The target was a DUF2283 domain-containing protein from Methanobrevibacter sp.

Target sequence: MKLALTGGKEKMNGDNSLKWSYDYECDALFIHRIEDYDYEETVEMTCDVLMDFDTLLNPSAFEFLNASKIFKSDNGDLQNIEKIKIHVSINEDLIKLYVDIFTPDDKFNTINKFINDINAPSCEKDMFAS

Starting minibinder sequence: DPLREEILSLIRQLLYQAKMAEERPVEATINKAERVLSRLQRVLEIAEDPDDLEAVEAAIRIARDFIRLLREGRDVESIIYRLRETIEEYESK

Backbone model:
């Protein structure tokens, strides 16, 4: 009996679902997986863009300091986020982080890359918050 | 002024870490607070304006207290208050 029973369109859940909060006072955007994780390490993609990894070196949280500057938005725009899409691409050499933020009227994005000096496992992962 | 903007940004980053301390693994918060402390220490090496020095020195003391409270598992509410005061005072210059 094959797994096709559920229809191939449904995806596994949990690890790909995210929550976010934007702190207007501090201009900081924090995006994290819904379930608790055992923290292992932070990679500083830039001084203002941080990725947290769990003990299996899976990406688990994303932090954007000076968020309005990073996304080239007004601070008020980030208070109206409707959806966030994140793509993480990791190979032997690089960690790449792609972030799209959607508001009712606009889309903002950033791309960051950094050397994979923590030896995180290669992966291609789409993560979502809405 | 680029240095003033950087000082304000660093103090706001500490404030953010303190506000989020209970929302995240404590080790993550300590790591990020230590990064801000290091950046403040580098700013201290180049700052010359007395107002800049006063703000950076205050932020360094607060960051050290913050990291200590985190390691002890203690409440960080006083850190939030002190950082807001520091921002207000520095902005009034």
């Amino acid at each position: 009996m094959k797994l096709a029973l559920t229809g191939g369109k449904e995806k596994m859940n949990g690890d790909n679902s995210l929550k976010w909060s934007y702190d207007y006072e501090c201009d900081a955007l924090f995006i994290h997986r819904i379930e608790d994780y055992d923290y292992e390490e932070t990679v500083e993609m830039t001084c203002d863009v941080l990725m947290d990894f769990d003990t299996l070196l899976n990406p688990s949280a994303f932090e954007f300091l000076n968020a309005s500057k990073i996304f080239k938005s007004d601070n008020g725009d980030l208070q109206n986020i409707e959806k966030i899409k994140i793509h993480v691409s990791i190979n032997e050499d690089l960690i790449k982080l792609y972030v799209d933020i959607f508001t009712p009227d606009d889309k903002f994005n950033t791309i960051n890359k950094f050397i994979n000096d923590i030896n995180a496992p290669s992966c291609e992962k789409d993560m979502f918050a809405s | 002024d680029p240095l003033r903007e950087e000082i304000l940004s660093l103090i706001r980053q500490l404030l953010y870490q303190a506000k989020m301390a209970e929302e995240r693994p404590v080790e993550a918060t300590i790591n990020k607070a230590e990064r801000v402390l290091s950046r403040l220490q580098r700013v201290l090496e180049i700052a010359e304006d007395p107002d800049d020095l006063e703000a950076v020195e205050a932020a360094i003391r607060i960051a050290r207290d913050f990291i200590r409270l985190l390691r002890e598992g203690r409440d960080v509410e006083s850190i939030i208050y002190r950082l807001r005061e520091t921002i207000e005072e520095y902005e009034s210059k």

All structures and outcomes described here were predicted by computation, and none was measured in an experiment.

The first candidate changed the binder's leucine 15 to lysine and alanine 28 to valine. Leu15, in helix 1, had rested against the target's Glu25 and Cys26, and Ala28, in helix 2, against its Tyr39. The pair was predicted to be deleterious. Both new side chains kept these neighbors, and Lys15 added a salt bridge to Glu25, but the binder's Gln17 lost its hydrogen bond to the target's Glu63. Neither swap could be blamed individually.

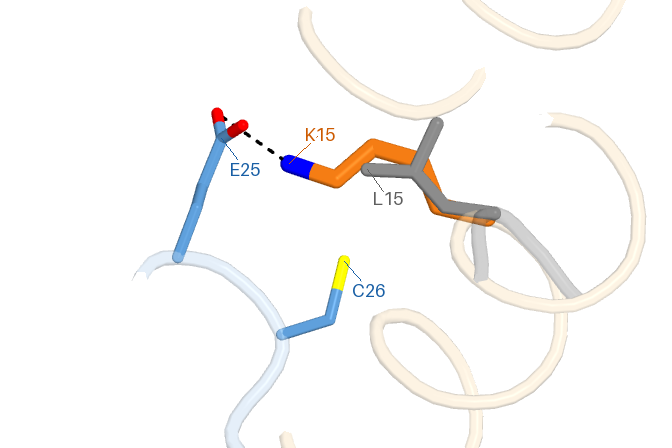
Leucine 15 to lysine beside the target's Glu25 and Cys26, with the old side chain in gray, the new one in orange and target residues in blue. Dashes in these pictures mark polar contacts in a single prediction; the discussion ignores those that don't recur across predictions.

In helix 2, arginine 35 was swapped to glutamate. The arginine had formed a salt bridge with the target's Glu44 and a hydrogen bond to its Thr42 backbone. This candidate was a far poorer predicted binder. Both interactions disappeared, and Glu35 lay close to Glu44, so repulsion probably took the place of attraction.

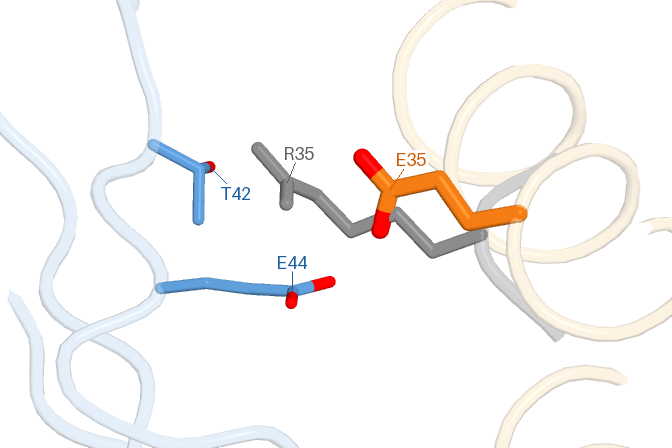
Arginine 35 to glutamate, with the target's Thr42 and Glu44.

Also in helix 2, lysine 32 was swapped to arginine. Lys32 had lain against the target's Leu50 and Glu63 and formed salt bridges with Asp52 and Glu63. The swap was predicted to be beneficial, and this became the best design so far. Arg32 kept the same partners, so the contacts alone did not explain the gain. Its broad guanidinium group may have spanned the carboxylates better than lysine's single amine.

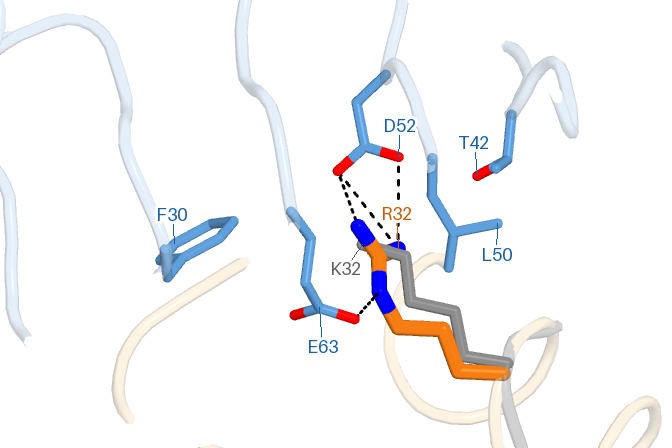
Lysine 32 to arginine, with the target's Phe30, Thr42, Leu50, Asp52 and Glu63.

The next candidate changed glutamate 91 to leucine, at a helix 4 position with no lasting contact to the target. The swap was predicted to be neutral and was not kept. Leu91 also stayed clear of the target, which probably explained why losing the charge mattered little.

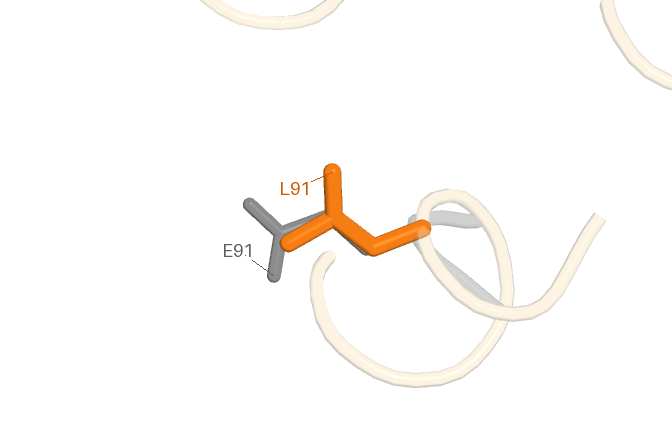
Glutamate 91 to leucine, with no target residue near enough to be drawn.

Tyrosine 16 to histidine was combined with alanine 58 to glutamate. Tyr16, in helix 1, had nestled among the target's Asp23, Cys26, Ala28, Glu63 and Leu65, whereas Ala58, in helix 3, had no persistent partner on the target. Together the swaps were predicted to be helpful, and both joined Arg32 in the best design so far. His16 hydrogen-bonded to Asp23 and Glu63 while staying against Asp23, Cys26 and Ala28, and the binder's Arg12 now met Cys26. Glu58 remained off the interface. A compact hydrogen-bond donor plausibly suited this acidic site, although the histidine was not tested alone.

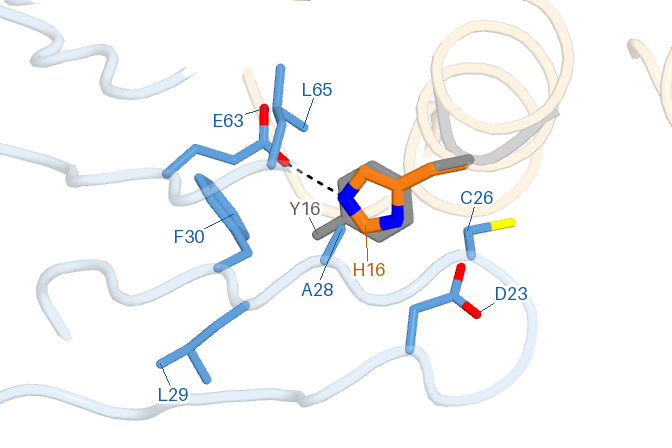
Tyrosine 16 to histidine, with the target's Asp23, Cys26, Ala28, Leu29, Phe30, Glu63 and Leu65.

In the loop after helix 1, arginine 24 was swapped to glycine. Arg24 had leaned on the target's Phe30 and formed a salt bridge with Glu63. The prediction was that this would be harmful. Gly24 held neither contact, and the binder's Met20 also came away from Phe30. Removing the side chain likely cost both a charge pair and cover for the aromatic ring.

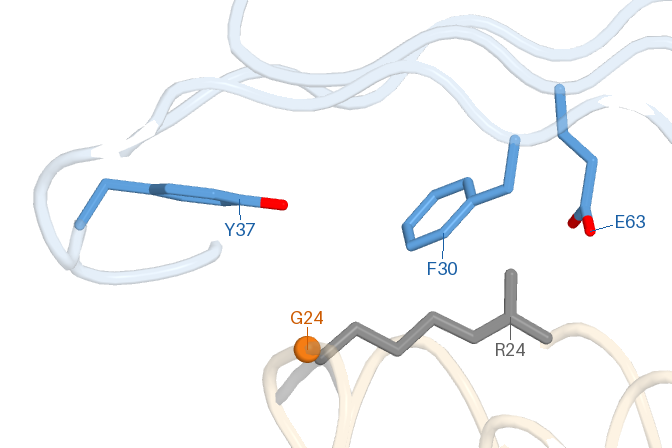
Arginine 24 to glycine, with the target's Phe30, Tyr37 and Glu63.

Another candidate changed arginine 32 to phenylalanine, at the position that touched the target's Leu50 and paired with Asp52 and Glu63. It was predicted to be strongly deleterious. Phe32 lay against Leu50 and Leu65 but could form no salt bridges. The binder's Arg24 picked up Asp52, yet neither this nor the added hydrophobic contact appeared to make up for the missing charge.

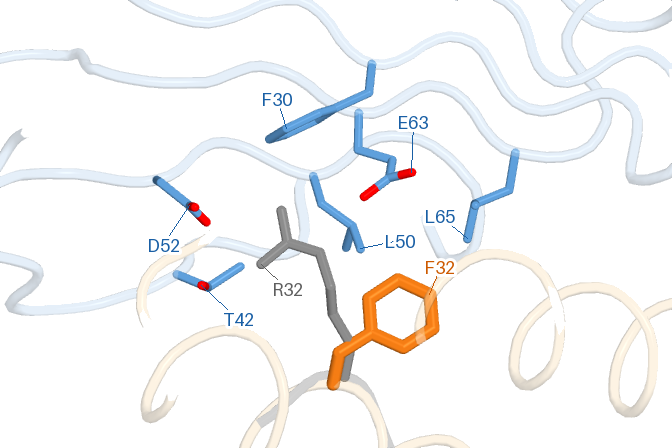
Arginine 32 to phenylalanine, with the target's Phe30, Thr42, Leu50, Asp52, Glu63 and Leu65.

The binder's loop residue proline 25, which sat against the target's Tyr37 and Tyr39, was swapped to glutamate. This was predicted to be harmless but no improvement, and the proline stayed. The glutamate touched the target's Asp38 and Tyr39 and hydrogen-bonded to the Tyr39 backbone, while bringing its negative charge near that of Asp38. Gains and losses may have roughly canceled.

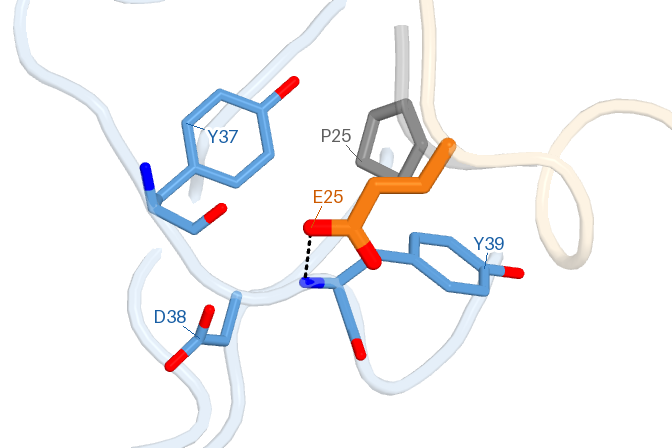
Proline 25 to glutamate, with the target's Tyr37, Asp38 and Tyr39.

Arginine 24 to lysine was tested together with arginine 32 to methionine. Both arginines had formed salt bridges with the target's Glu63, with Arg24 also touching Phe30, and Arg32 also engaging Leu50 and Asp52. The result was a poorer predicted binder. Lys24 preserved the contacts of its position, whereas Met32 retained only Leu50. As with phenylalanine, the loss of charge at 32 was the likelier cause, though a cost from the lysine could not be excluded.

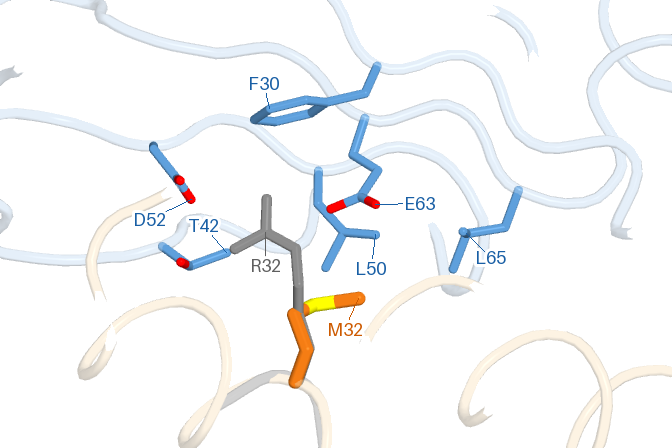
Arginine 32 to methionine, with the target's Phe30, Thr42, Leu50, Asp52, Glu63 and Leu65.

The following candidate carried glutamine 13 to lysine in helix 1 and glutamate 27 to aspartate in helix 2. Gln13 had touched the target's Leu65, and Glu27 its Tyr39. The combination was predicted to be neutral, and neither swap was retained. Both contacts survived, and Lys13 added a salt bridge to the target's Asp48. That charge pair may have been too exposed to water to contribute much.

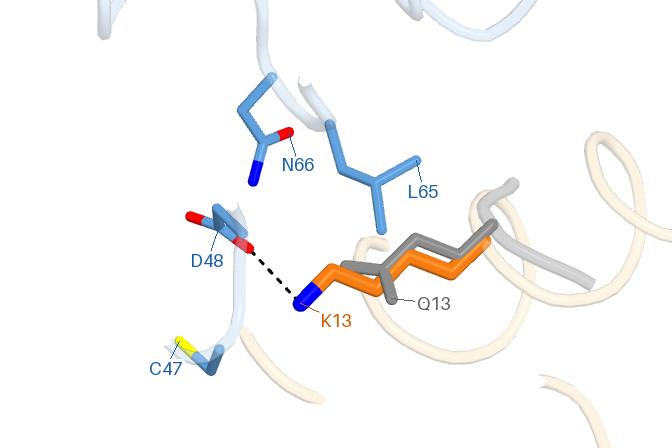
Glutamine 13 to lysine, with the target's Cys47, Asp48, Leu65 and Asn66.

In helix 4, arginine 84 was swapped to phenylalanine. Arg84 had reached the target's Glu25 through a salt bridge. This swap was predicted to be harmful. Phe84 only grazed Glu25, and the binder's Leu15 lost contact with that residue too. The arginine had probably helped to hold this acidic target loop against the binder.

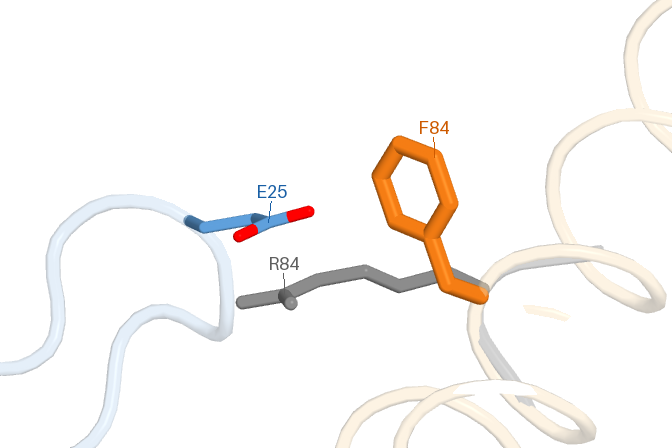
Arginine 84 to phenylalanine, with the target's Glu25.

Lysine 19 to glutamate was paired with arginine 35 to methionine. Lys19, in helix 1, had formed salt bridges with the target's Asp23 and Glu25. Arg35 had paired with Glu44, touched Leu50 and hydrogen-bonded to the Cys47 backbone. Predicted binding was much poorer. Glu19 faced the like charges of Asp23 and Glu25, Met35 touched only Thr42, and the binder's Arg84 lost its bridge to Glu25. Separate acidic patches had thus lost their partners, and either swap could have accounted for much of the decline.

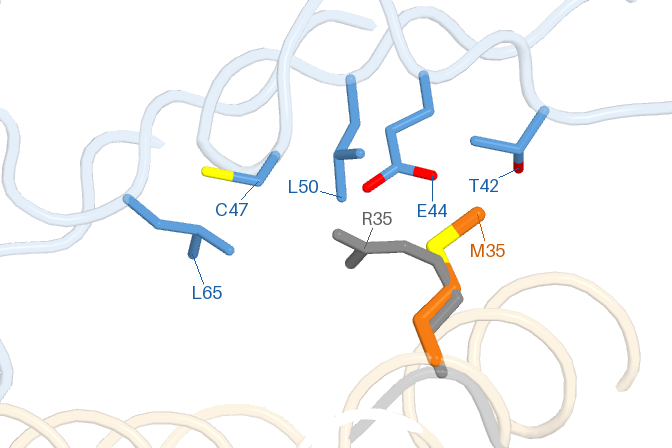
Arginine 35 to methionine, with the target's Thr42, Glu44, Cys47, Leu50 and Leu65.

A further candidate changed glutamate 27 to glutamine and arginine 35 to tyrosine. Glu27 had rested on the target's Tyr39, while Arg35 had engaged Glu44, Cys47 and Leu50. These swaps were predicted to be highly deleterious. Gln27 stayed on Tyr39, and Tyr35 hydrogen-bonded to Glu44 and the Cys47 backbone, but the salt bridge was gone. The tyrosine was not tested alone, yet every candidate lacking Arg35 had fared much worse, suggesting that neutral hydrogen bonds could not replace its charge.

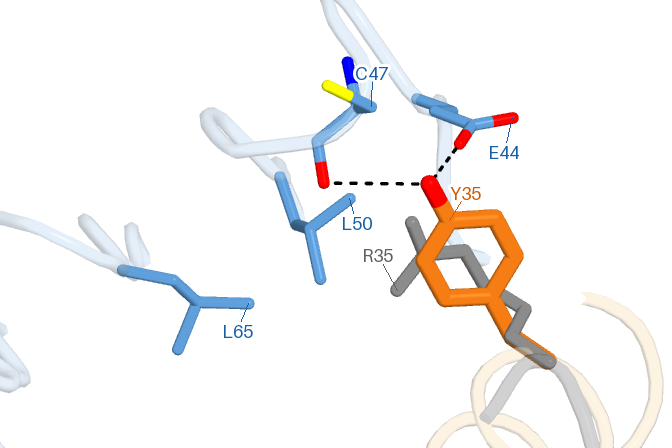
Arginine 35 to tyrosine, with the target's Glu44, Cys47, Leu50 and Leu65.

Leucine 15 to glutamine was then combined with arginine 39 to phenylalanine. Leu15 had covered the target's Glu25 and Cys26, whereas Arg39, in helix 2, only brushed its Cys47 and Asp48. This candidate was a poorer predicted binder. Gln15 made only glancing contact, Phe39 had no stable partner, and the binder's Ser9 lost its hydrogen bond to the target's Asn66. Looser packing along helix 1 was a plausible cause, but the effects of the swaps could not be separated.

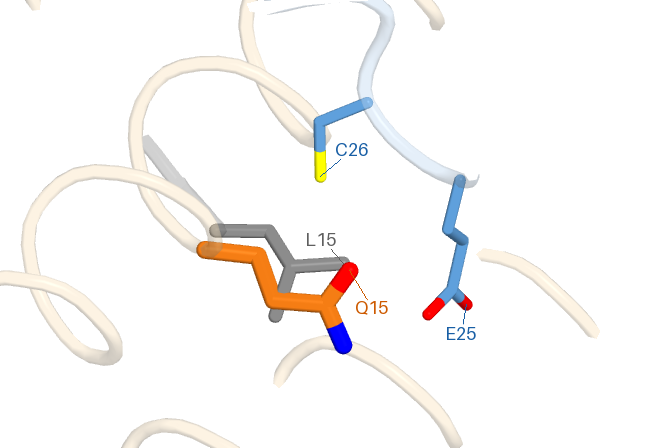
Leucine 15 to glutamine, with the target's Glu25 and Cys26.

Leucine 15 to arginine was tested as a single swap, again at the position lying against the target's Glu25 and Cys26. It was predicted to be deleterious. Arg15 formed a salt bridge with Glu25 but gave up the leucine's packing, and the binder's Ser9 and Arg12 lost the target's Asn66 and Cys26, respectively. In line with the lysine and glutamine candidates, this site seemed to prefer a nonpolar side chain, perhaps because the binder's Lys19 and Arg84 already balanced the charge of Glu25.

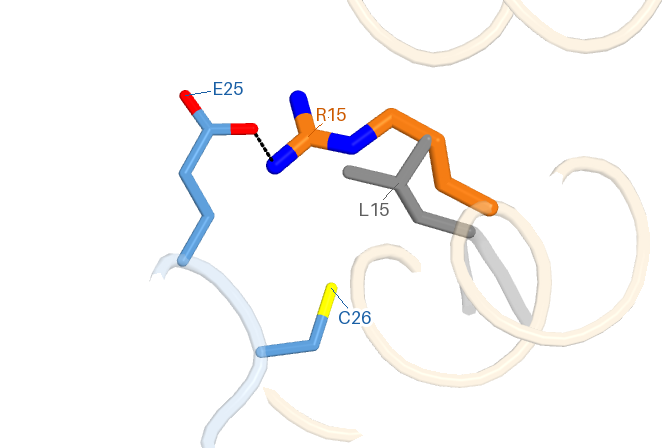
Leucine 15 to arginine, with the target's Glu25 and Cys26.

Another candidate changed the binder's proline 25 to tyrosine and alanine 28 to histidine. Both residues had touched the target's Tyr39, and the proline also its Tyr37. The model predicted the pair to be harmful. The new tyrosine hydrogen-bonded to the target's Asp38 and Tyr37 backbone, and the histidine to its Asp52. In helix 1, however, Ser9 and Gln17 lost their hydrogen bonds to the target's Asn66 and Glu63. The bulkier side chains may have shifted the binder, trading established contacts for new ones.

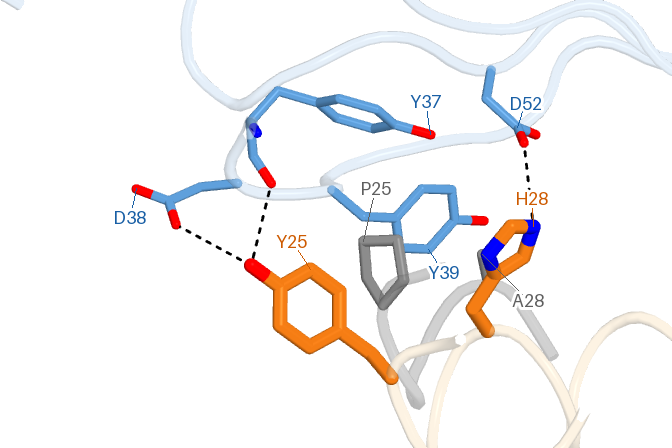
Proline 25 to tyrosine and alanine 28 to histidine, with the target's Tyr37, Asp38, Tyr39 and Asp52.

Glutamine 13 to valine was tried together with leucine 15 to arginine. Gln13 had contacted the target's Leu65, and Leu15 its Glu25 and Cys26. The combination was predicted to be deleterious. Val13 kept the Leu65 contact, while Arg15 again exchanged packing for a salt bridge to Glu25, and the binder's Ser9 again lost the target's Asn66. This resembled the arginine swap alone, so the valine evidently did not rescue it.

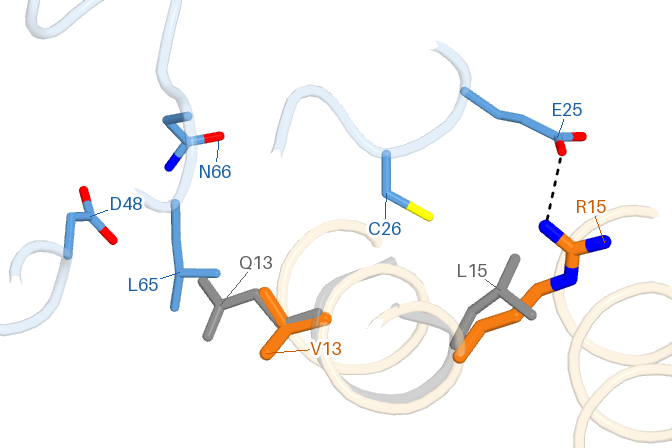
Glutamine 13 to valine and leucine 15 to arginine, with the target's Glu25, Cys26, Asp48, Leu65 and Asn66.

The best design overall carried lysine 32 to arginine, tyrosine 16 to histidine and alanine 58 to glutamate. It was a far better predicted binder than the starting design, and its interface was modelled with confidence.

Final minibinder sequence: DPLREEILSLIRQLLHQAKMAEERPVEATINRAERVLSRLQRVLEIAEDPDDLEAVEEAIRIARDFIRLLREGRDVESIIYRLRETIEEYESK

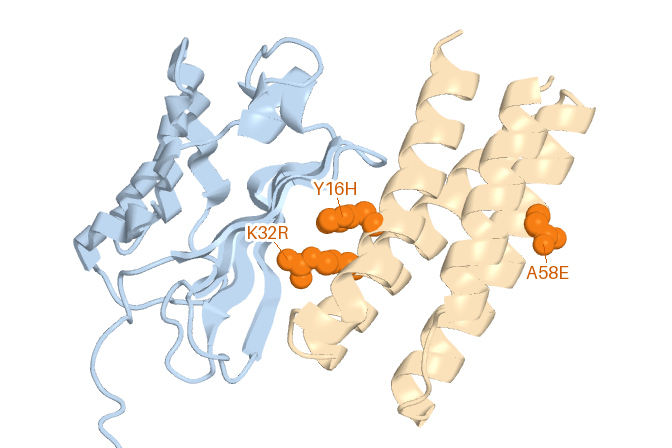
The final complex, with the target in pale blue, the binder in pale orange and the side chains that differ from the start as orange spheres.

Overall, the predictions favored a binder that met this acidic surface with well-placed positive charges. The strongest preferences were for arginine at 32, between the target's Asp52 and Glu63, and at 35, against its Glu44. The binder's Arg24, facing Glu63, and Arg84, facing Glu25, also mattered, as probably did Lys19 beside Asp23 and Glu25. Histidine at 16, introduced alongside Glu58, appeared well suited to hydrogen bonding with Asp23 and Glu63. Position 15 favored nonpolar leucine against the target's Glu25 and Cys26, and position 28 may have needed to stay small beside its Tyr39. Binder positions 13, 25, 27 and 91 tolerated some change.

The predictions argued against removing or reversing the key positive charges, placing polar residues at 15, and enlarging 25 and 28 together. Extra salt bridges or hydrogen bonds did not by themselves ensure better predicted binding, particularly when existing contacts were lost in exchange.